The target was a bacterial PTS EIIB type-4 domain-containing protein.

Target sequence: MLNLFLTRVDNRLVHGQVLEGWVPRLGVRTIYVADEALYEDDFNRTILEAMGQGVIKIIVITPANLAKTITSEAAGKFAVLFRDIKSVVEAFQAGFALRELNLGNIHPKPGATRLTDSVYVDANDIAGLRLLLANGVRIEARALPTEPGVEVTGGLLEG

Starting minibinder sequence: MDYDFNIEGLNLKSIPEYGQQVDETDKRKIYAYLAKGEDGTEYIIIVFYDKKTDTYTELLIEFKR

The two are predicted to dock like this:
Amino acid sequence: MLNLFLTRVDNRLVHGQVLEGWVPRLGVRTIYVADEALYEDDFNRTILEAMGQGVIKIIVITPANLAKTITSEAAGKFAVLFRDIKSVVEAFQAGFALRELNLGNIHPKPGATRLTDSVYVDANDIAGLRLLLANGVRIEARALPTEPGVEVTGGLLEG
Amino acid sequence: MDYDFNIEGLNLKSIPEYGQQVDETDKRKIYAYLAKGEDGTEYIIIVFYDKKTDTYTELLIEFKR
């Protein structure tokens, strides 16, 4: 039985908002980080996996392998983190059963428009979000669990 | 600047280009280093600084590329 409590996009992946905000609030014990570049970066992958200090299990995997890996997960609550919307779409198209997506931190970049104080999206991001919405994924922008969220709808993306 | 570590009986010398602050919260800072032992073995050293107690804890991980 799948115990997925959070699926989040965060350009910083694992940091204080996640480890000190979301993890304790949701009771999550395992974090899967689905990022191809990080998976192939032995140095930074090792550092990130160690940040859990044996209390939180952090596992780096590729977006393409996410669905296969989590279906064998039997115990406890877990979260999935992605660096960007492109990686979410890759995992989704490879069979990841995504129902709800949190947009936590997507930093400003050329051509991006601001959706919230913490979420900036460019044309490619918007196309990915529209694909997910069209497939029934509920999307909310919220950096911290104590904040009110902003629902991301097709209308919001038209602005 | 090189940084020397003595951890678990090993003398380790940092590789300056790889030293970094990985994260910081109200409660702690995390630093990471790539370091080399006298036999050439590479290690990742992760240092956790606890802001409340002003203490450091080190984690040593043999690094294989």

All structures and binding outcomes described here were computed, not measured.

## Round 1

The binder mutations I30→V, Y33→M, L59→F and R65→K lowered predicted affinity. I30 had packed against target M51, while the other three only grazed target F43, A50 and D42, respectively. The variant could not be placed reliably on the target, so the cause was unclear, and the starting design remained the baseline.

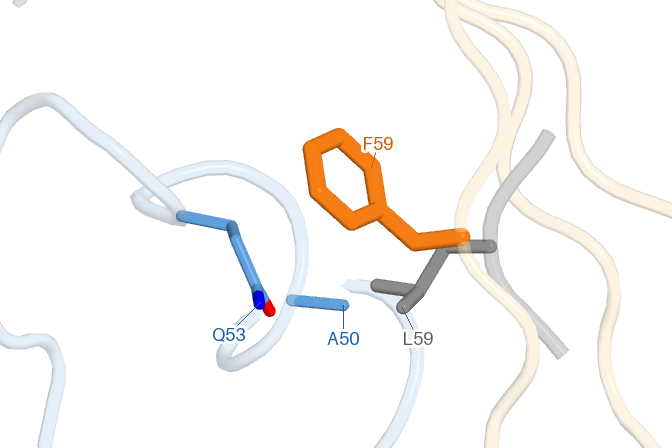
L59→F near target A50 and Q53, with the old side chain gray, the new one orange and target residues blue, as in all close-ups. Dashes in these pictures mark polar contacts in a single prediction; the text goes by what most predictions agree on, which may be fewer bonds.

## Round 2

With K29→E and L59→Q, the binder was predicted to bind much more tightly. Position 29 had no steady target contact either way, and Q59 brushed target A50 as L59 had, suggesting an indirect effect. Binder R28 traded its hydrogen bond to target Q53 for a salt bridge with target E20, although binder D26 also came near that like charge. Binder D23 left target M51 and hydrogen-bonded to the backbone of target G16. This variant became the baseline.

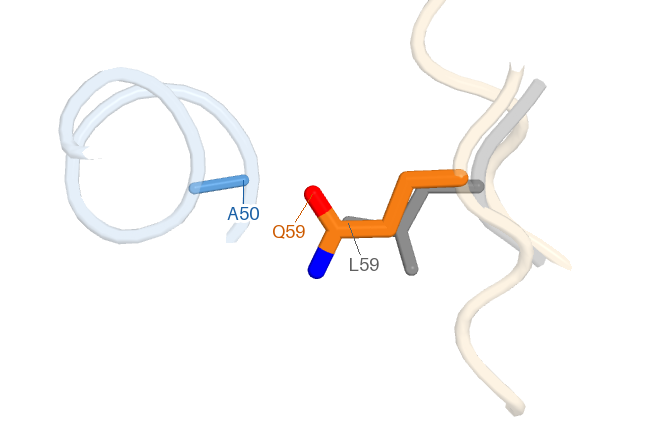
L59→Q beside target A50.

## Round 3

Q20→R with L34→V was computed to be strongly unfavorable. Binder R20 gained a hydrogen bond to target N44, which Q20 had only skimmed. V34 still touched target F43, but the shorter side chain may have covered the ring less well.

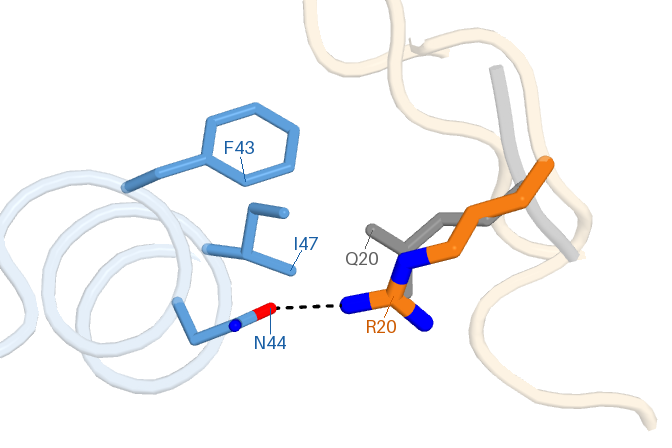
Q20→R near target F43, N44 and I47.

## Round 4

Predicted affinity fell sharply with Y18→F, D23→H, L34→F and F48→H, and no dependable pose emerged. Binder Y18 and L34 had packed against target F43, and F48 against target Q53. D23 had formed a salt bridge with target R12, which histidine, lacking a negative charge, could not replace.

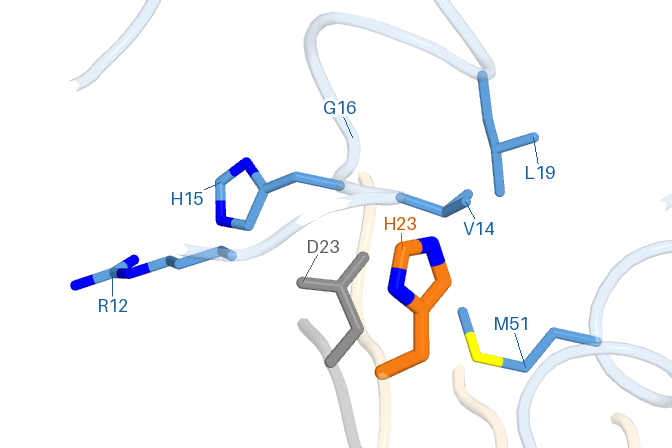
D23→H among target R12, V14, H15, G16, L19 and M51.

## Round 5

Q20→N, A32→M, I44→V and Q59→N made a far poorer predicted binder, with an uncertain pose. Binder A32 had sat against target I47, and I44 against target F43 and T46. Methionine may have crowded the first site and valine underfilled the second.

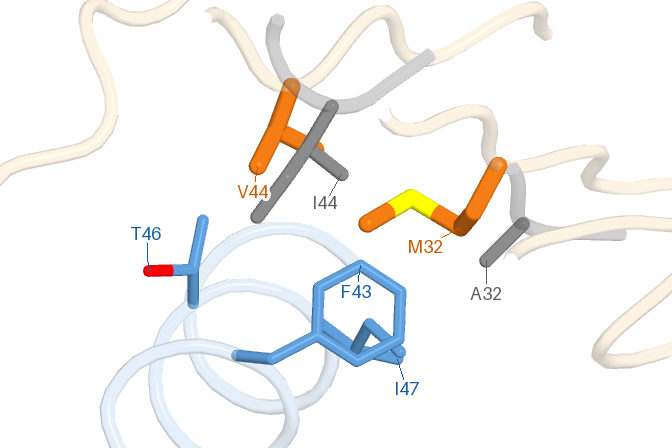
I44→V and A32→M near target F43, T46 and I47.

## Round 6

The predicted effect of I30→Y, F48→G, F63→L and K64→M was strongly negative. Binder I30 had contacted target M51, F48 had lain against target Q53, and F63 against target D42 and F43. The variant's placement was unreliable, but losing two aromatic rings plausibly cost packing surface.

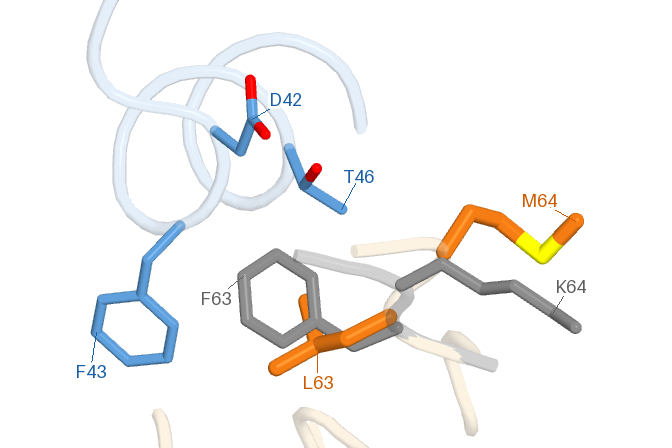
F63→L and K64→M, laid onto the baseline's pose, near target D42, F43 and T46.

## Round 7

Carrying D23→A and L34→H, the binder was predicted to bind far more weakly. No trustworthy pose was found. Alanine could not reproduce the polar bonds from binder D23 to target R12 and G16, and histidine was a more polar partner than leucine for target F43. Either could have been responsible.

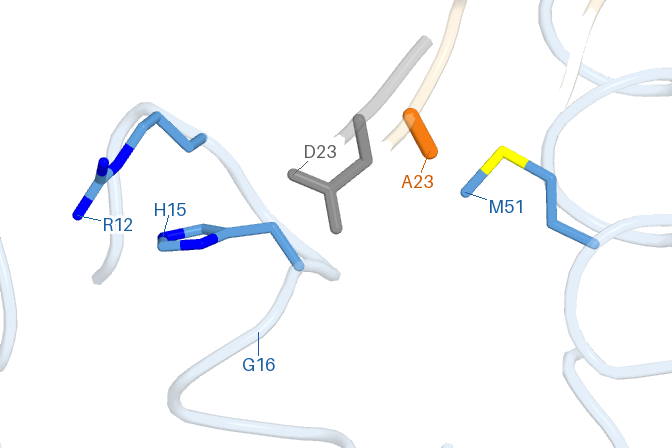
D23→A near target R12, H15, G16 and M51.

## Round 8

I7→L and E29→I caused a large fall in predicted affinity. Neither binder position steadily touched the target, before or after. Binder D23 returned to target M51 and R28 to target Q53, partly reversing the shifts of round 2. This hinted that position 29 influenced its neighbors, although the contacts did not explain the size of the loss.

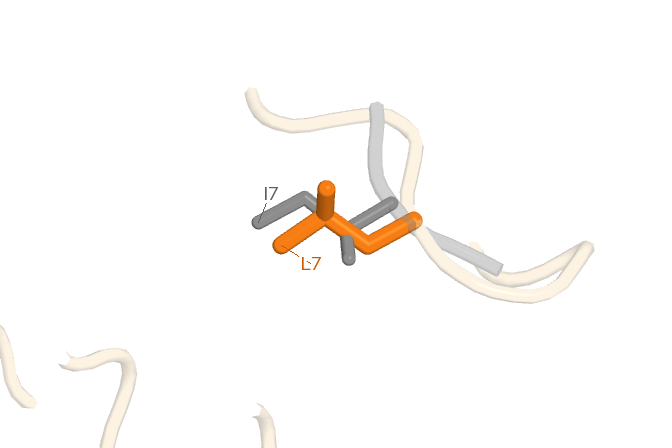
I7→L, with no target residue close enough to be drawn.

## Round 9

Predicted affinity rose with N11→Q, G19→A, Q20→R and Y31→D. Only R20 contacted the target steadily, packing against F43 and hydrogen-bonding to N44, as suited a long side chain with a polar tip. Binder I46 lost contact with target A50. Because R20 had also appeared in round 3, that earlier loss pointed toward L34→V, though neither mutation was isolated. All four mutations entered the new baseline.

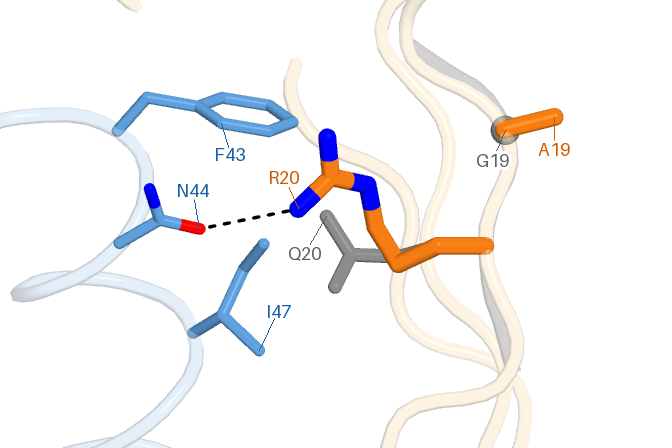
Q20→R and G19→A near target F43, N44 and I47.

## Round 10

Y18→K, R20→H, D23→N and L34→F were computed to be highly unfavorable and left the pose unresolved. Binder Y18, R20 and L34 had all packed against target F43. Asparagine kept roughly the shape of D23 but lacked the charge that paired with target R12.

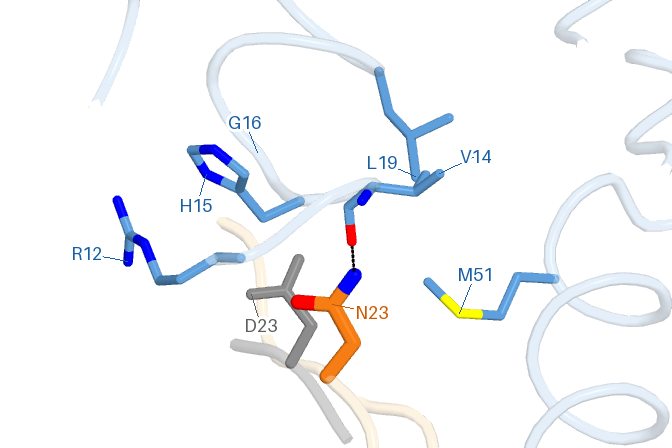
D23→N among target R12, V14, H15, G16, L19 and M51.

## Round 11

A much poorer predicted binder resulted from R20→F, V22→I, A32→V and L60→I. Binder F20 packed against target F43 and I47 but could not hydrogen-bond to target N44. I22 and V32 still met target I47, while binder Y18, I30 and I44 lost contact with target F43, M51 and T46, respectively. The added bulk may have pushed neighboring side chains away.

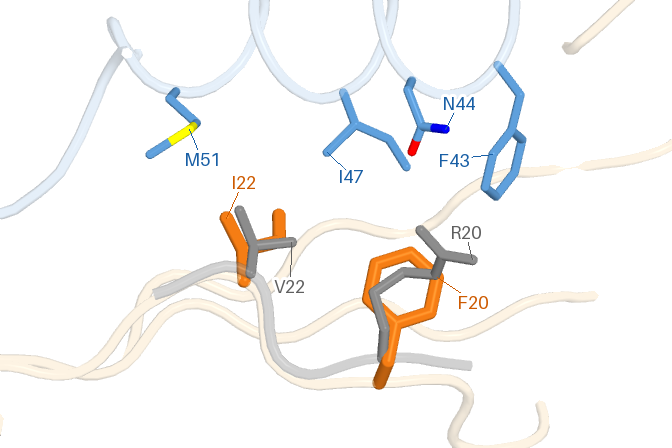
R20→F and V22→I near target F43, N44, I47 and M51.

## Round 12

For Y18→H, I44→L, Q59→R and F63→T, the predicted effect was large and negative. Binder H18 and T63 no longer held the target, and R20 stopped packing against target F43. L44 additionally reached target I47, but this apparently did not compensate for uncovering F43.

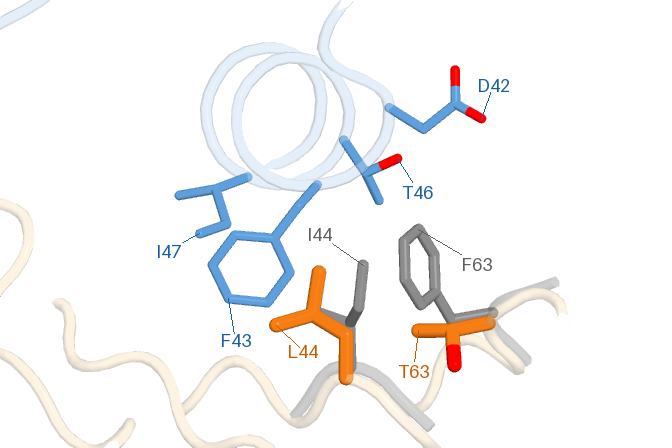
I44→L and F63→T near target D42, F43, T46 and I47.

## Round 13

R20→H, T25→L, T57→H and Q59→Y reduced predicted affinity steeply, leaving no credible pose. Leucine lacked the hydroxyl with which binder T25 could hydrogen-bond to target E20, and histidine lacked the reach of R20. Binder T57 and Q59 had only grazed the edge of the site, around target Q53.

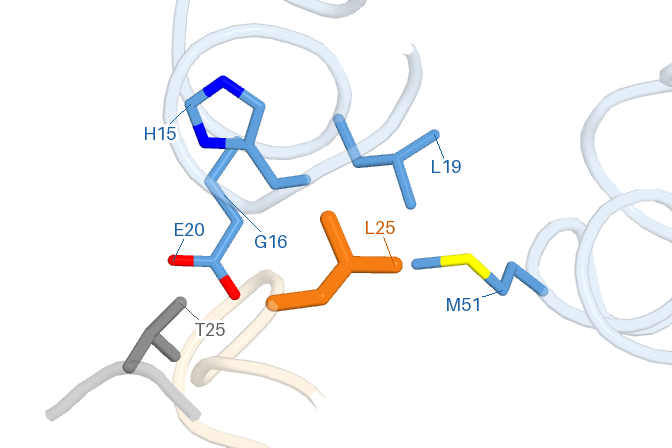
T25→L, laid onto the baseline's pose, near target H15, G16, L19, E20 and M51.

## Round 14

The variant with R20→K, Y33→I, Q59→R and K64→L was predicted to bind much more weakly. Binder K20 kept the hydrogen bond to target N44 but not the packing against target F43, and I33 lost a faint contact with that ring. Arginine's flat tip may have suited F43 better, although R59 and L64, both lightly touching the target, could also have contributed.

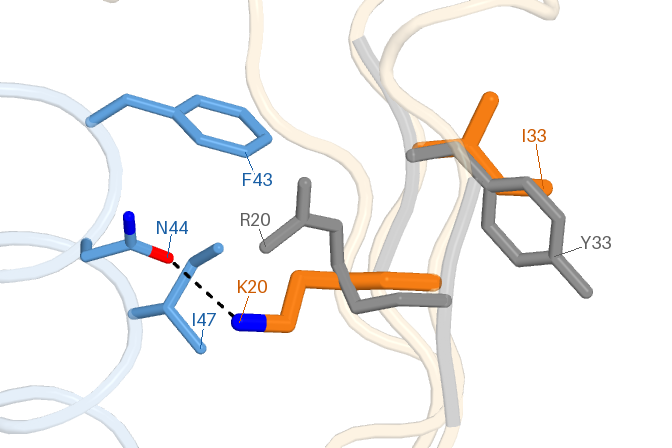
R20→K and Y33→I near target F43, N44 and I47.

## Round 15

Predicted affinity dropped heavily with D23→V and F48→V. Binder V23 packed against target M51 instead of engaging target R12, H15 and G16, and V48 fell short of target Q53. New contacts, including a hydrogen bond from binder Q59 to the backbone of target A50, apparently could not offset these losses.

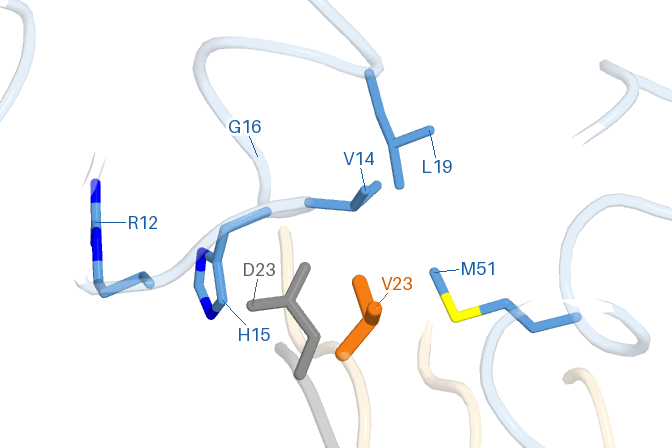
D23→V among target R12, V14, H15, G16, L19 and M51.

## Round 16

R28→Q and I44→L were computed to be unfavorable. Neutral Q28 gave up the salt bridge with target E20. Binder L44 again reached target I47, while R20 and L34 lost their packing against target F43. R20 had done the same in round 12, suggesting that leucine at 44 disturbed this cluster.

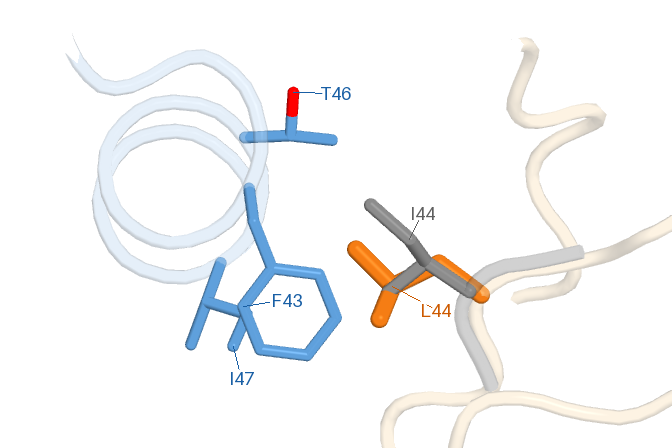
I44→L near target F43, T46 and I47.

## Round 17

D26→E, A32→Y, L34→Q and F48→M had a strongly negative predicted effect, and the pose was doubtful. Binder E26 retained the negative charge that had lain near target E20. Tyrosine may have been too large where A32 met target I47, and glutamine too polar where L34 met target F43.

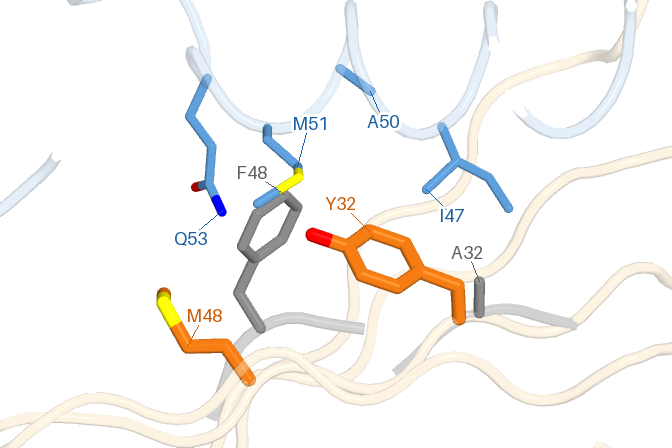
A32→Y and F48→M near target I47, A50, M51 and Q53.

## Round 18

Together, I7→L, R20→Q, E29→K and F63→Y gave a poorer predicted binder. Binder Q20 hydrogen-bonded to target N44 without packing against target F43, whereas Y63 preserved the contacts of F63. Positions 7 and 29 stayed off the interface. As in round 8, both changed at once, so their effects could not be separated.

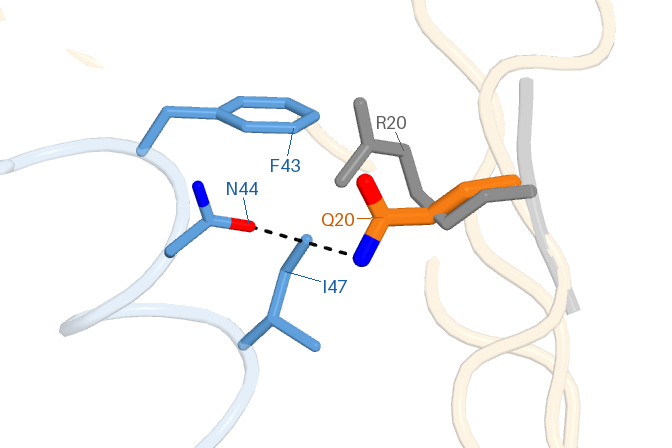
R20→Q near target F43, N44 and I47.

## Round 19

With I30→V and F48→V, predicted affinity fell greatly. Binder V30 no longer reached target M51, nor V48 target Q53. Binder D23 gained contact with M51, but the shorter side chains probably left this end of the interface underpacked.

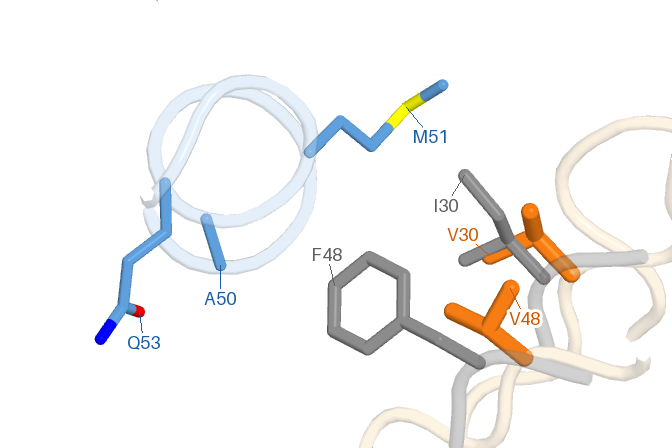
F48→V and I30→V near target A50, M51 and Q53.

## The resulting design

The round 9 baseline was the best overall, predicted to bind far more tightly than the start and in a well-defined pose. It carried N11→Q, G19→A, Q20→R, K29→E, Y31→D and L59→Q.

Final sequence: MDYDFNIEGLQLKSIPEYARQVDETDKREIDAYLAKGEDGTEYIIIVFYDKKTDTYTEQLIEFKR

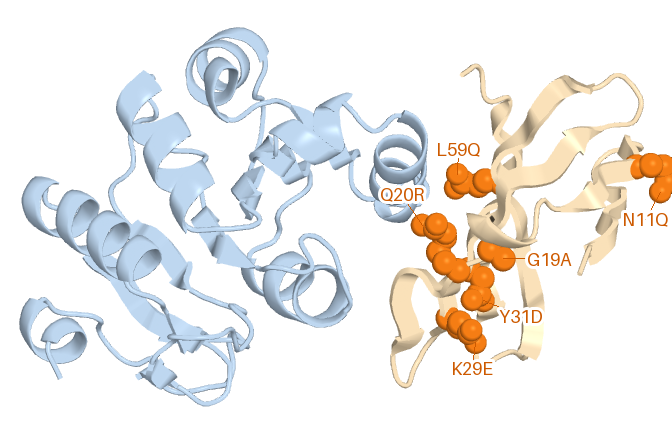
The final complex, with the target pale blue, the binder pale orange and side chains that differ from the start as orange spheres.

## What the predictions favored

Every round combined mutations, so preferences at single positions remained inferences. The predictions favored a close-fitting, largely nonpolar binder face over the target helix bearing F43, T46, I47 and M51. Binder Y18, L34, I44 and F63 surrounded target F43, joined by R20, which also hydrogen-bonded to target N44. Binder V22, I46 and the small A32 met target I47, I61 covered target T46, I30 reached target M51, and the large F48 lay against target Q53.

Beside this patch, the predictions favored complementary polar groups: an acid at binder 23 for target R12, and a hydroxyl at 25 and a positive charge at 28 for target E20. Binder E29 and Q59 accompanied the largest predicted gain despite little direct contact.

The changes to avoid were those that recurred in poorer predicted binders: removing the charge of D23, shortening I30 or F48, enlarging A32, replacing L34, I44 or R20, and giving up the large aromatic rings at 18 and 63.